# Tracing substitutions in a nanobody designed against a helix-turn-helix protein

The target was a helix-turn-helix DNA binding domain protein from Caudoviricetes.

Target sequence: MERRFLLQELRNEVWDIWVPPSQLHGLPESADSVDELREAIEKFANRQTWQWWRHFRIVTKDGGRVERWKTKPGRAVKIRRKS

Starting nanobody, numbered sequentially along the chain: QVQLVESGGGLVQAGGSLRLSCAASGRTSSINAIGWFRQAQGKEREFVATIFFEINFIYYTNSVKGRFTISRDDATNTVYLQMNSLKPEDTAIYYCAAIVGRRDITVNDERSYKYWGQGTQVTVSS

Structure prediction before any mutation:
Amino acid sequence: MERRFLLQELRNEVWDIWVPPSQLHGLPESADSVDELREAIEKFANRQTWQWWRHFRIVTKDGGRVERWKTKPGRAVKIRRKS
Amino acid sequence: QVQLVESGGGLVQAGGSLRLSCAASGRTSSINAIGWFRQAQGKEREFVATIFFEINFIYYTNSVKGRFTISRDDATNTVYLQMNSLKPEDTAIYYCAAIVGRRDITVNDERSYKYWGQGTQVTVSS
């Protein structure tokens, strides 16, 4: 079935470069619902060992921005949009 | 404004190597990155690798890591894709493409790439 949403990770904040999330962390690149990706981000945070913030976004296949997230070990936080 | 021309494709046996070239001409100072995509018959075009010029950032799709190497020659405005340990599933038309934007880049999204070459065929026989 065609997947409707993509998960992306910020790889270079100077140039605002986004990449598919690393397979080494078990993160899916896409899902058919936003809830699936939210759960994956939360589960990843429980496995994260590095103390640095990691940044993710959920987008539609056509590029629409849905949500921004950041993670630390044990914490996944949705970043509030300002409009 | 910018033209990209691929070369170096051909027929090679599995386990072999090829080096593809992407020569850029025109207003090349506007190019921030050059990447490679490929399209096998009957499939959607997929991302392979991209090199960013000013920030020394290179990204590869997982299936080619350790086998393919992207590099550049600034004197000739040419980007290379060295393909080693080739497999039949690497058979495709390979396209190079250029990014001219500087913000909100998604490396594996074709919409980030403004200019495209016409492609060069790579065929890997078993």
């Amino acid at each position: 079935m065609e997947r409707r949403f993509l998960l992306q990770e910020l790889r270079n904040e100077v140039w605002d470069i986004w990449v598919p999330p690393s397979q080494l962390h078990g993160l899916p690149e896409s899902a058919d619902s936003v809830d699936e990706l939210r759960e994956a981000i939360e589960k990843f945070a429980n496995r994260q060992t590095w103390q640095w913030w990691r940044h993710f976004r959920i987008v539609t296949k056509d590029g629409g921005r849905v949500e921004r997230w950041k993670t630390k070990p044990g914490r996944a936080v949705k970043i509030r949009r300002k409009s | 404004q910018v033209q990209l021309v691929e070369s170096g494709g051909g027929l090679v046996q599995a386990g072999g190597s090829l080096r593809l070239s992407c020569a850029a001409s025109g207003r090349t100072s506007s190019i921030n990155a050059i990447g490679w995509f490929r399209q096998a018959q009957g499939k959607e075009r997929e991302f392979v690798a991209t090199i960013f010029f000013e920030i020394n950032f290179i990204y590869y799709t997982n299936s080619v890591k350790g086998r393919f190497t992207i590099s550049r020659d600034d004197a000739t405005n040419t980007v290379y894709l060295q393909m080693n340990s080739l497999k039949p599933e690497d058979t495709a038309i390979y396209y190079c493409a250029a990014i001219v934007g500087r913000r909100d880049i998604t490396v594996n999204d074709e919409r980030s790439y403004k200019y495209w070459g016409q492609g060069t065929q790579v065929t890997v026989s078993s």

All structures and binding effects described here were computed, not measured.

## Trial 1: Phe57 to Arg and Arg103 to Thr

Changing the nanobody's Phe57 to Arg and Arg103 to Thr was predicted to destabilize the complex, so the starting design remained the current lead. Phe57, in CDR2, had rested against the target's Arg11 and Ile17, while Arg103, in CDR3, only grazed the target. The variant could not be placed with confidence. Putting a positive charge beside target Arg11 was a plausible cause, though the substitutions were not tested separately.

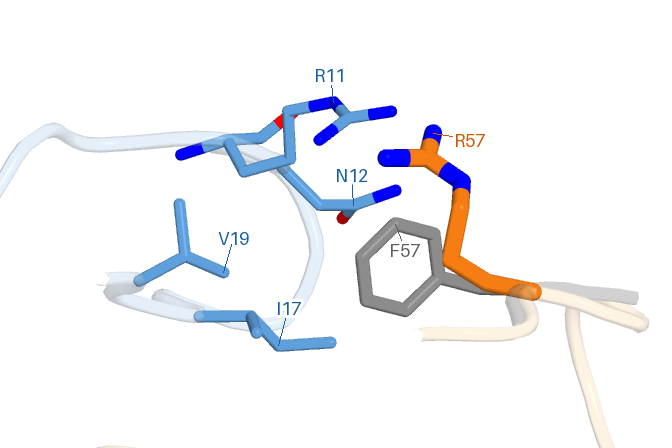
Phe57 to Arg, overlaid on the earlier pose, with the old side chain gray, the new one orange, and target Arg11, Asn12, Ile17 and Val19 blue. Dashes in these pictures mark polar contacts in a single prediction; some don't hold up in repeat predictions, and the text doesn't count them.

## Trial 2: Tyr59 to Leu and Arg103 to Tyr

Tyr59 to Leu with Arg103 to Tyr ranked worse than the current lead. The ring of Tyr59, in CDR2, had lain against the target's Val19 and Pro20. Aromatic rings stack well on proline, so leucine may have been a poorer partner, but there was no reliable pose to confirm this.

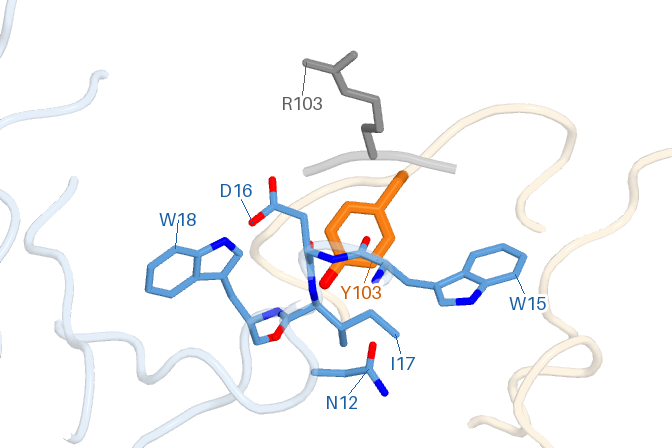
Arg103 to Tyr, overlaid on the earlier pose, near target Trp15, Asp16 and Ile17.

## Trial 3: Asp104 to Asn and Thr106 to Val

With Asp104 to Asn and Thr106 to Val, both in CDR3, predicted affinity was higher, and this variant became the current lead. Asp104 had formed salt bridges with the target's Arg57 and Arg65, but also sat near the negative charge of target Asp16. Neutral Asn104 hydrogen-bonded to Arg57 and kept a backbone hydrogen bond to Asp16. Val106 gave up threonine's hydrogen bond to Arg57 and packed against target Gln8. Relief of repulsion, the new packing, or both may have outweighed the lost bonds.

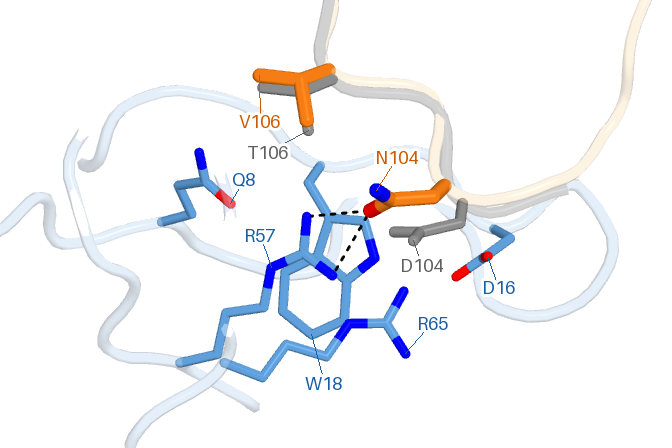
Asp104 to Asn and Thr106 to Val, with target Gln8, Asp16, Trp18, Arg57 and Arg65.

## Trial 4: Arg102 to Tyr and Arg111 to Tyr

The CDR3 substitutions Arg102 to Tyr and Arg111 to Tyr were expected to reduce affinity and were dropped. Arg102 had lain against target Trp15. Arg111 had hydrogen-bonded to the backbone of the target's Lys61 and Asp62 while touching that acidic residue. The new pose was uncertain, but tyrosine lacks the charge and multiple hydrogen-bond donors that probably suited arginine to that loop.

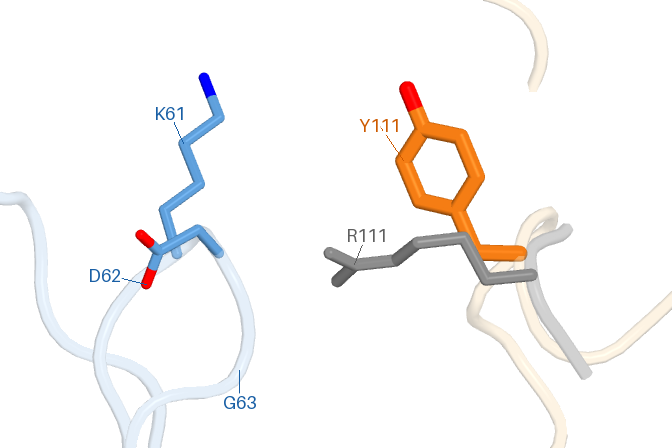
Arg111 to Tyr beside target Lys61, Asp62 and Gly63.

## Trial 5: Arg102 to Trp and Arg111 to Tyr

Pairing Arg102 to Trp with Arg111 to Tyr ranked worse than the current lead. Again no trustworthy pose emerged, so any stacking of the new tryptophan on target Trp15 remained unknown. Tyr111 was common to this trial and the previous one, but so was the loss of Arg102, leaving either position a possible cause.

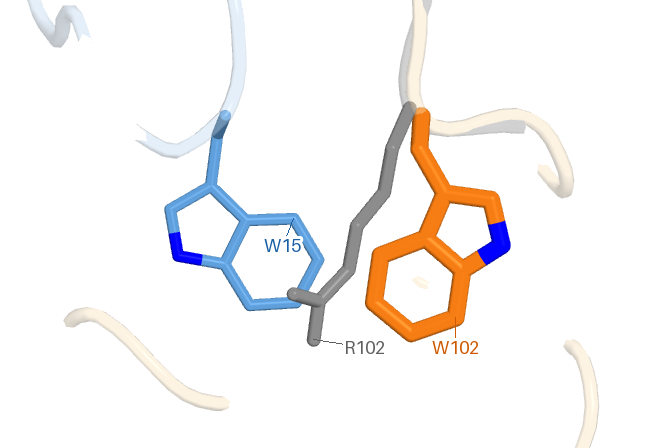
Arg102 to Trp next to target Trp15.

## Trial 6: Phe57 to Tyr and Asn108 to Ser

After Phe57 to Tyr and Asn108 to Ser, predicted affinity was lower, and neither was kept. In the current lead, Phe57 touched the target's Arg11, Ile17 and Val19. Tyr57 stayed against Arg11 and hydrogen-bonded to it, but left the hydrophobic residues. In CDR3, Ser108 met target Pro20 as asparagine had. The contacts suggested that a new hydrogen bond did not repay the lost nonpolar packing.

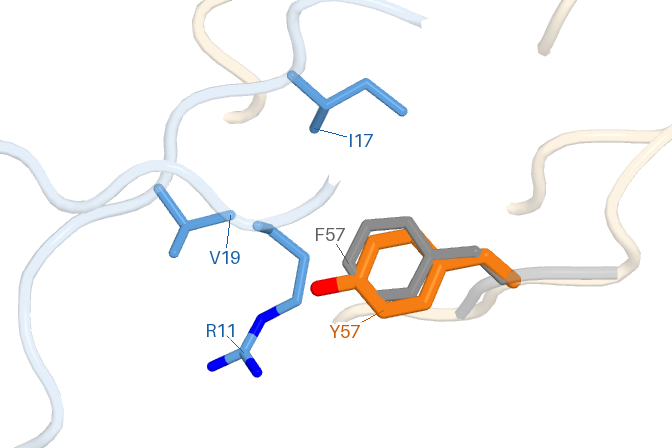
Phe57 to Tyr, with target Arg11, Ile17 and Val19.

## Trial 7: Phe57 to Tyr and Asn104 to Ala

Phe57 to Tyr combined with Asn104 to Ala was predicted to destabilize the complex, leaving the current lead in place. Tyr57 again packed only against target Arg11. Ala104 lost asparagine's hydrogen bonds to the target's Asp16 and Arg57 and merely brushed Asp16. Either loss could have contributed.

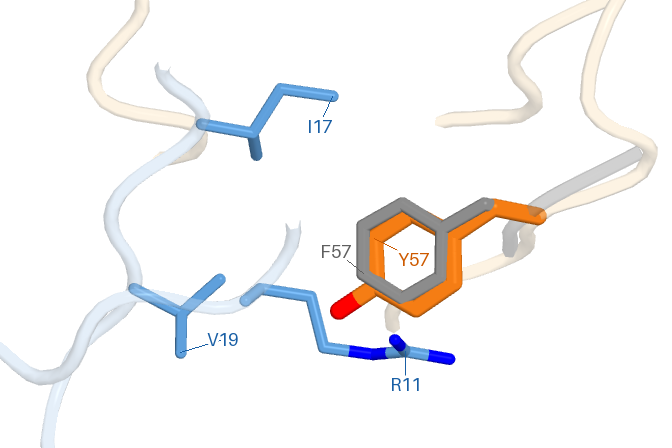
Phe57 to Tyr in this variant, near target Arg11, Ile17 and Val19.

## Trial 8: Glu54 to Val and Ile105 to Asn

Glu54 to Val together with Ile105 to Asn was expected to enhance affinity, and both entered the current lead. In CDR2, Val54 kept the contact with target Trp15, offering the ring a nonpolar neighbor instead of a charged one. In CDR3, Asn105 preserved the backbone pairing with the target's Asp16 and Trp18 and the packing against its Ile17, while adding a hydrogen bond to the Trp15 backbone.

Elsewhere, the nanobody's Ile55 gained contact with target Asn12, and its Phe52 lost contact with Trp15. Both substitutions made chemical sense, and neither could be credited alone.

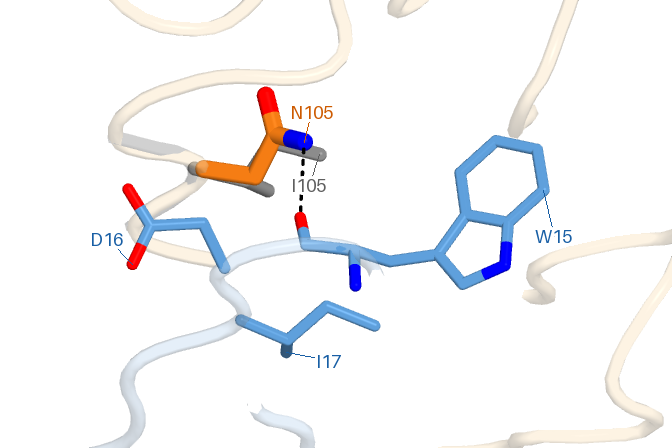
Ile105 to Asn alongside target Trp15, Asp16 and Ile17.

## Trial 9: Asn32 to Asp and Val106 to Asp

The variant carrying Asn32 to Asp and Val106 to Asp ranked far worse and was discarded. Asn32, in CDR1, had touched target Trp15, and Val106 had touched target Gln8. No dependable pose was found. Carboxylates are costly to remove from water, which may have made them unsuitable at these packing positions.

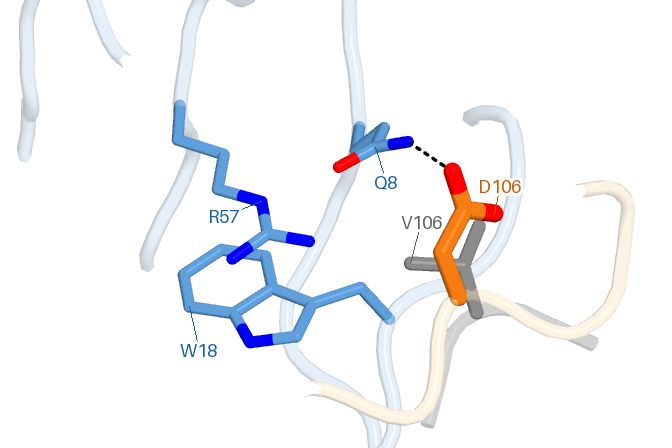
Val106 to Asp, with target Gln8, Trp18 and Arg57.

## Trial 10: Arg103 to Lys and Val107 to Asp

With Arg103 to Lys and Val107 to Asp, predicted affinity was much lower than that of the current lead. Arg103 had sat near the like-charged target Arg65, and lysine conserved that charge. Val107, in CDR3, had paired its backbone with target Trp18 and rested its side chain on target Val19. Although the variant's pose was unreliable, a charge at this hydrophobic spot seemed the likelier cause.

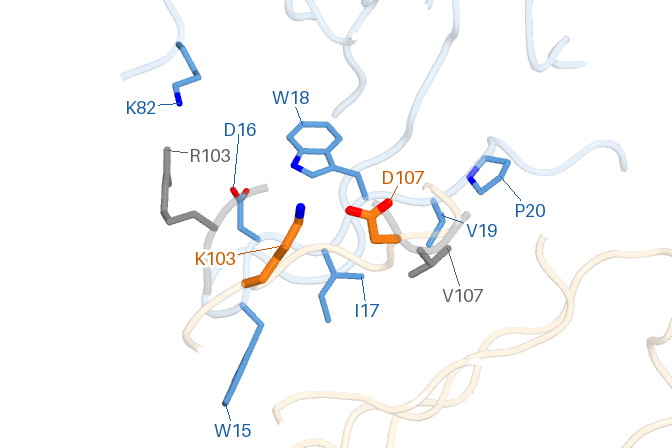
Val107 to Asp and Arg103 to Lys, overlaid on the earlier pose, along target Trp15 through Pro20.

## Trial 11: Asn108 to Phe

On its own, Asn108 to Phe was expected to reduce affinity, so asparagine stayed. The ring retained the contact with target Pro20 and also reached the target's Gln8 and Val19. The contacts did not explain the result, a reminder that touching more of a target need not improve a design.

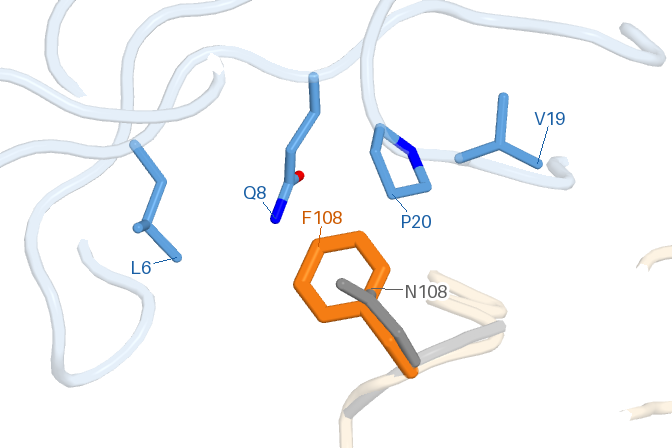
Asn108 to Phe among target Leu6, Gln8, Val19 and Pro20.

## Trial 12: Asn105 to Val and Arg111 to Lys

Asn105 to Val with Arg111 to Lys was predicted to destabilize the complex and was not kept. Val105 maintained the backbone pairing and the contact with target Ile17, but could not hydrogen-bond to the backbone of target Trp15. Lys111 lost the hydrogen bonds to the target's Lys61 and Asp62 and scarcely reached the loop. Positive charge alone apparently did not reproduce arginine's contacts.

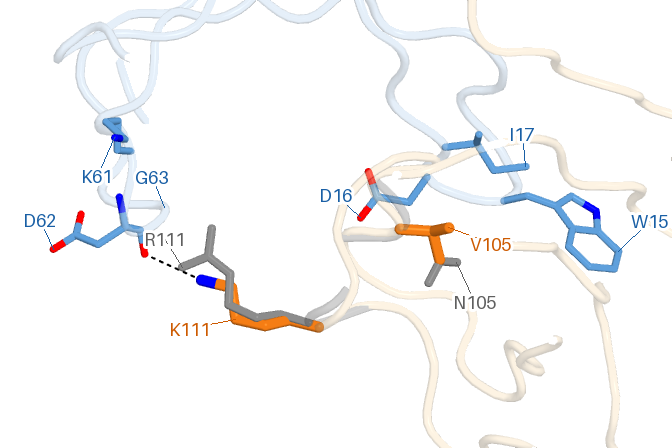
Asn105 to Val and Arg111 to Lys, with target Trp15 through Ile17 and Lys61 through Gly63.

## Trial 13: Asn32 to Trp and Val106 to Gly

Asn32 to Trp plus Val106 to Gly ranked far worse than the current lead. Trp32 still met target Trp15, but Gly106 had no side chain to set against target Gln8. The nanobody's Asn104 also lost its hydrogen bonds to target Asp16 and Arg57, and its Arg102 exchanged packing on Trp15 for a hydrogen bond to the backbone of target Val14. Glycine may have loosened CDR3, though the bulky tryptophan could also have displaced it.

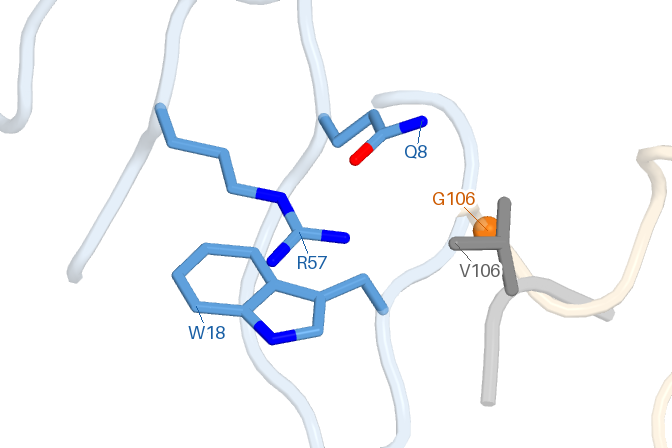
Val106 to Gly near target Gln8, Trp18 and Arg57.

## Trial 14: Asn104 to Asp and Val106 to Thr

Asn104 to Asp and Val106 to Thr, which restored the starting residues, were expected to reduce affinity greatly and were rejected. Asp104 regained its salt bridges with the target's Arg57 and Arg65. Thr106 hydrogen-bonded to Arg57 and touched target Trp18 instead of Gln8, while the nanobody's Asn105 lost its packing against target Ile17. As in trial 3, the predictions preferred asparagine with valine, despite the salt bridges available to the alternative.

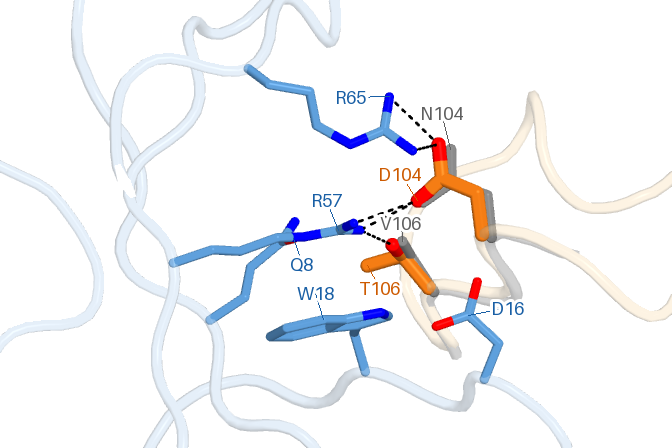
Asn104 to Asp and Val106 to Thr, with target Gln8, Asp16, Trp18, Arg57 and Arg65.

## Trial 15: Arg103 to Ile and Arg111 to Ser

For Arg103 to Ile with Arg111 to Ser, predicted affinity was lower, and the current lead stood. Ile103 removed the like charge near target Arg65 and only skimmed target Asp16. Ser111 made no lasting contact, probably being too short to reach the target's Lys61 and Asp62. Losing those hydrogen bonds may have outweighed any relief of repulsion.

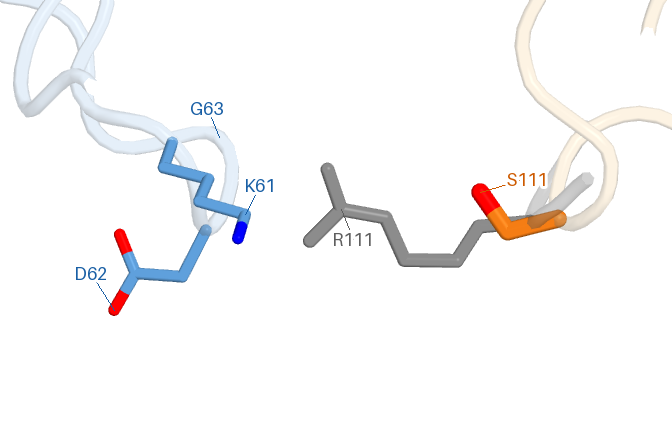
Arg111 to Ser, with target Lys61, Asp62 and Gly63.

## Trial 16: Asn32 to Val

The single substitution Asn32 to Val was predicted to stabilize the complex and joined the current lead. Both residues packed against target Trp15, but nonpolar valine probably suited the indole ring better. In CDR2, Ile55 shifted its contact from target Trp15 to Ile17, which the nanobody's Phe57 no longer touched. The gain belonged to this substitution, though part of it may have been indirect.

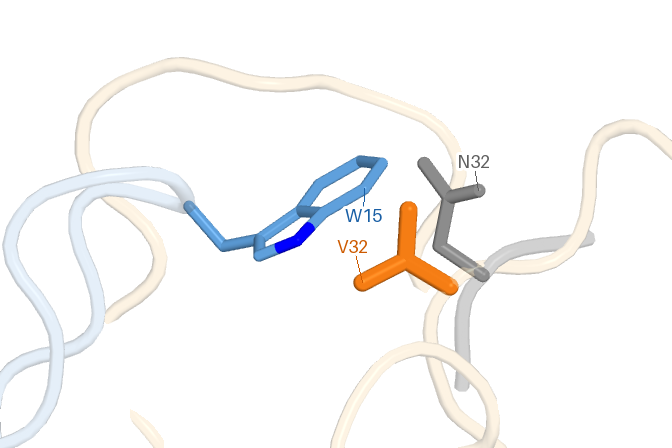
Asn32 to Val beside target Trp15.

## Trial 17: Asn104 to Leu

Asn104 to Leu ranked far worse and was set aside. Leucine is close to asparagine in size, yet it lost the hydrogen bonds to the target's Asp16 and Arg57 and made only glancing contact with Asp16. With nothing else changed, this was the clearest sign that this charged patch favored a polar partner.

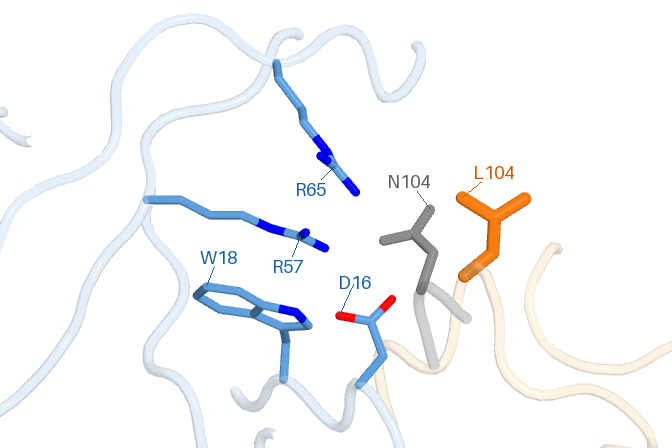
Asn104 to Leu among target Asp16, Trp18, Arg57 and Arg65.

## Trial 18: Tyr59 to Phe

Tyr59 to Phe left predicted affinity essentially unchanged, and the current lead kept tyrosine. Phe59 lay against the same target residues, Val19 and Pro20, suggesting that the ring supplied the contact and the hydroxyl added little.

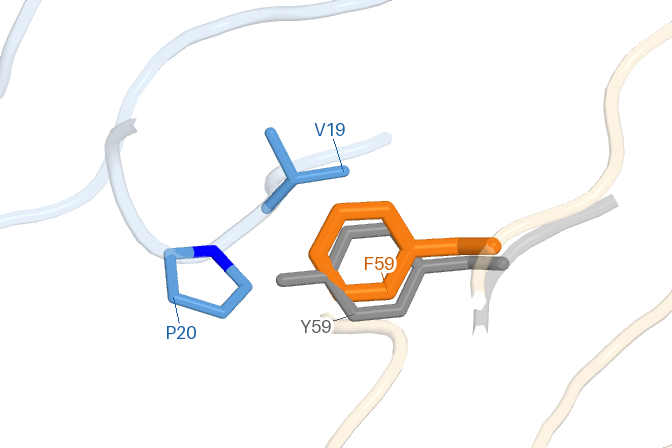
Tyr59 to Phe, with target Val19 and Pro20.

## The final design

The best design was the current lead from trial 16, which ranked far better than the start and had a confidently predicted interface. It carried Asn32 to Val, Glu54 to Val, Asp104 to Asn, Ile105 to Asn and Thr106 to Val.

Final sequence: QVQLVESGGGLVQAGGSLRLSCAASGRTSSIVAIGWFRQAQGKEREFVATIFFVINFIYYTNSVKGRFTISRDDATNTVYLQMNSLKPEDTAIYYCAAIVGRRNNVVNDERSYKYWGQGTQVTVSS

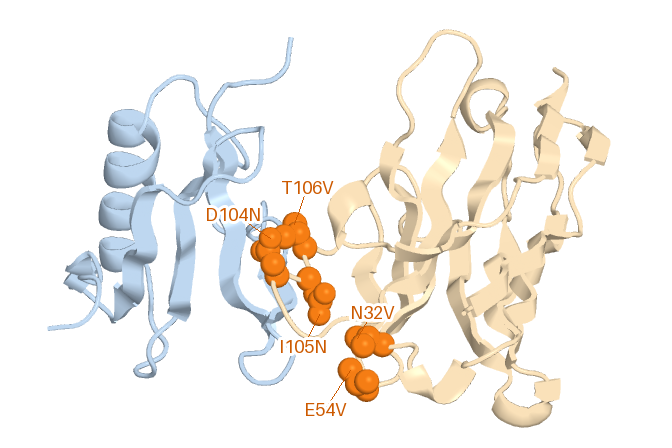
The whole final complex, with the target pale blue, the nanobody pale orange, and side chains that differ from the start as orange spheres.

## What this target wants from a binder

The predictions favored a CDR3 that paired its backbone, at positions 105 and 107, with the target strand at Asp16 and Trp18. Along this stretch they preferred neutral hydrogen-bonding side chains at 104 and 105, and valines at 106 and 107 against the target's Gln8 and Val19. Arginine at 111 reached the backbone of target Lys61 and Asp62, and every variant replacing it ranked worse, although each carried a second substitution.

Around target Trp15, the favored design placed small nonpolar residues at 32 and 54, with firmer evidence for 32, and retained Arg102. Its CDR2 covered the target's Ile17, Val19 and Pro20 with Phe52, Ile55, Phe57 and an aromatic ring at 59, where tyrosine and phenylalanine served about equally.

Single substitutions argued against leucine at 104 and phenylalanine at 108. Paired substitutions argued, less directly, against aspartate at 32, 104, 106 or 107, glycine at 106, tryptophan at 32, and arginine or tyrosine at 57. Overall, the predictions favored side chains matched to the local polarity of the target, and extra salt bridges or broader contact did not guarantee a better rank.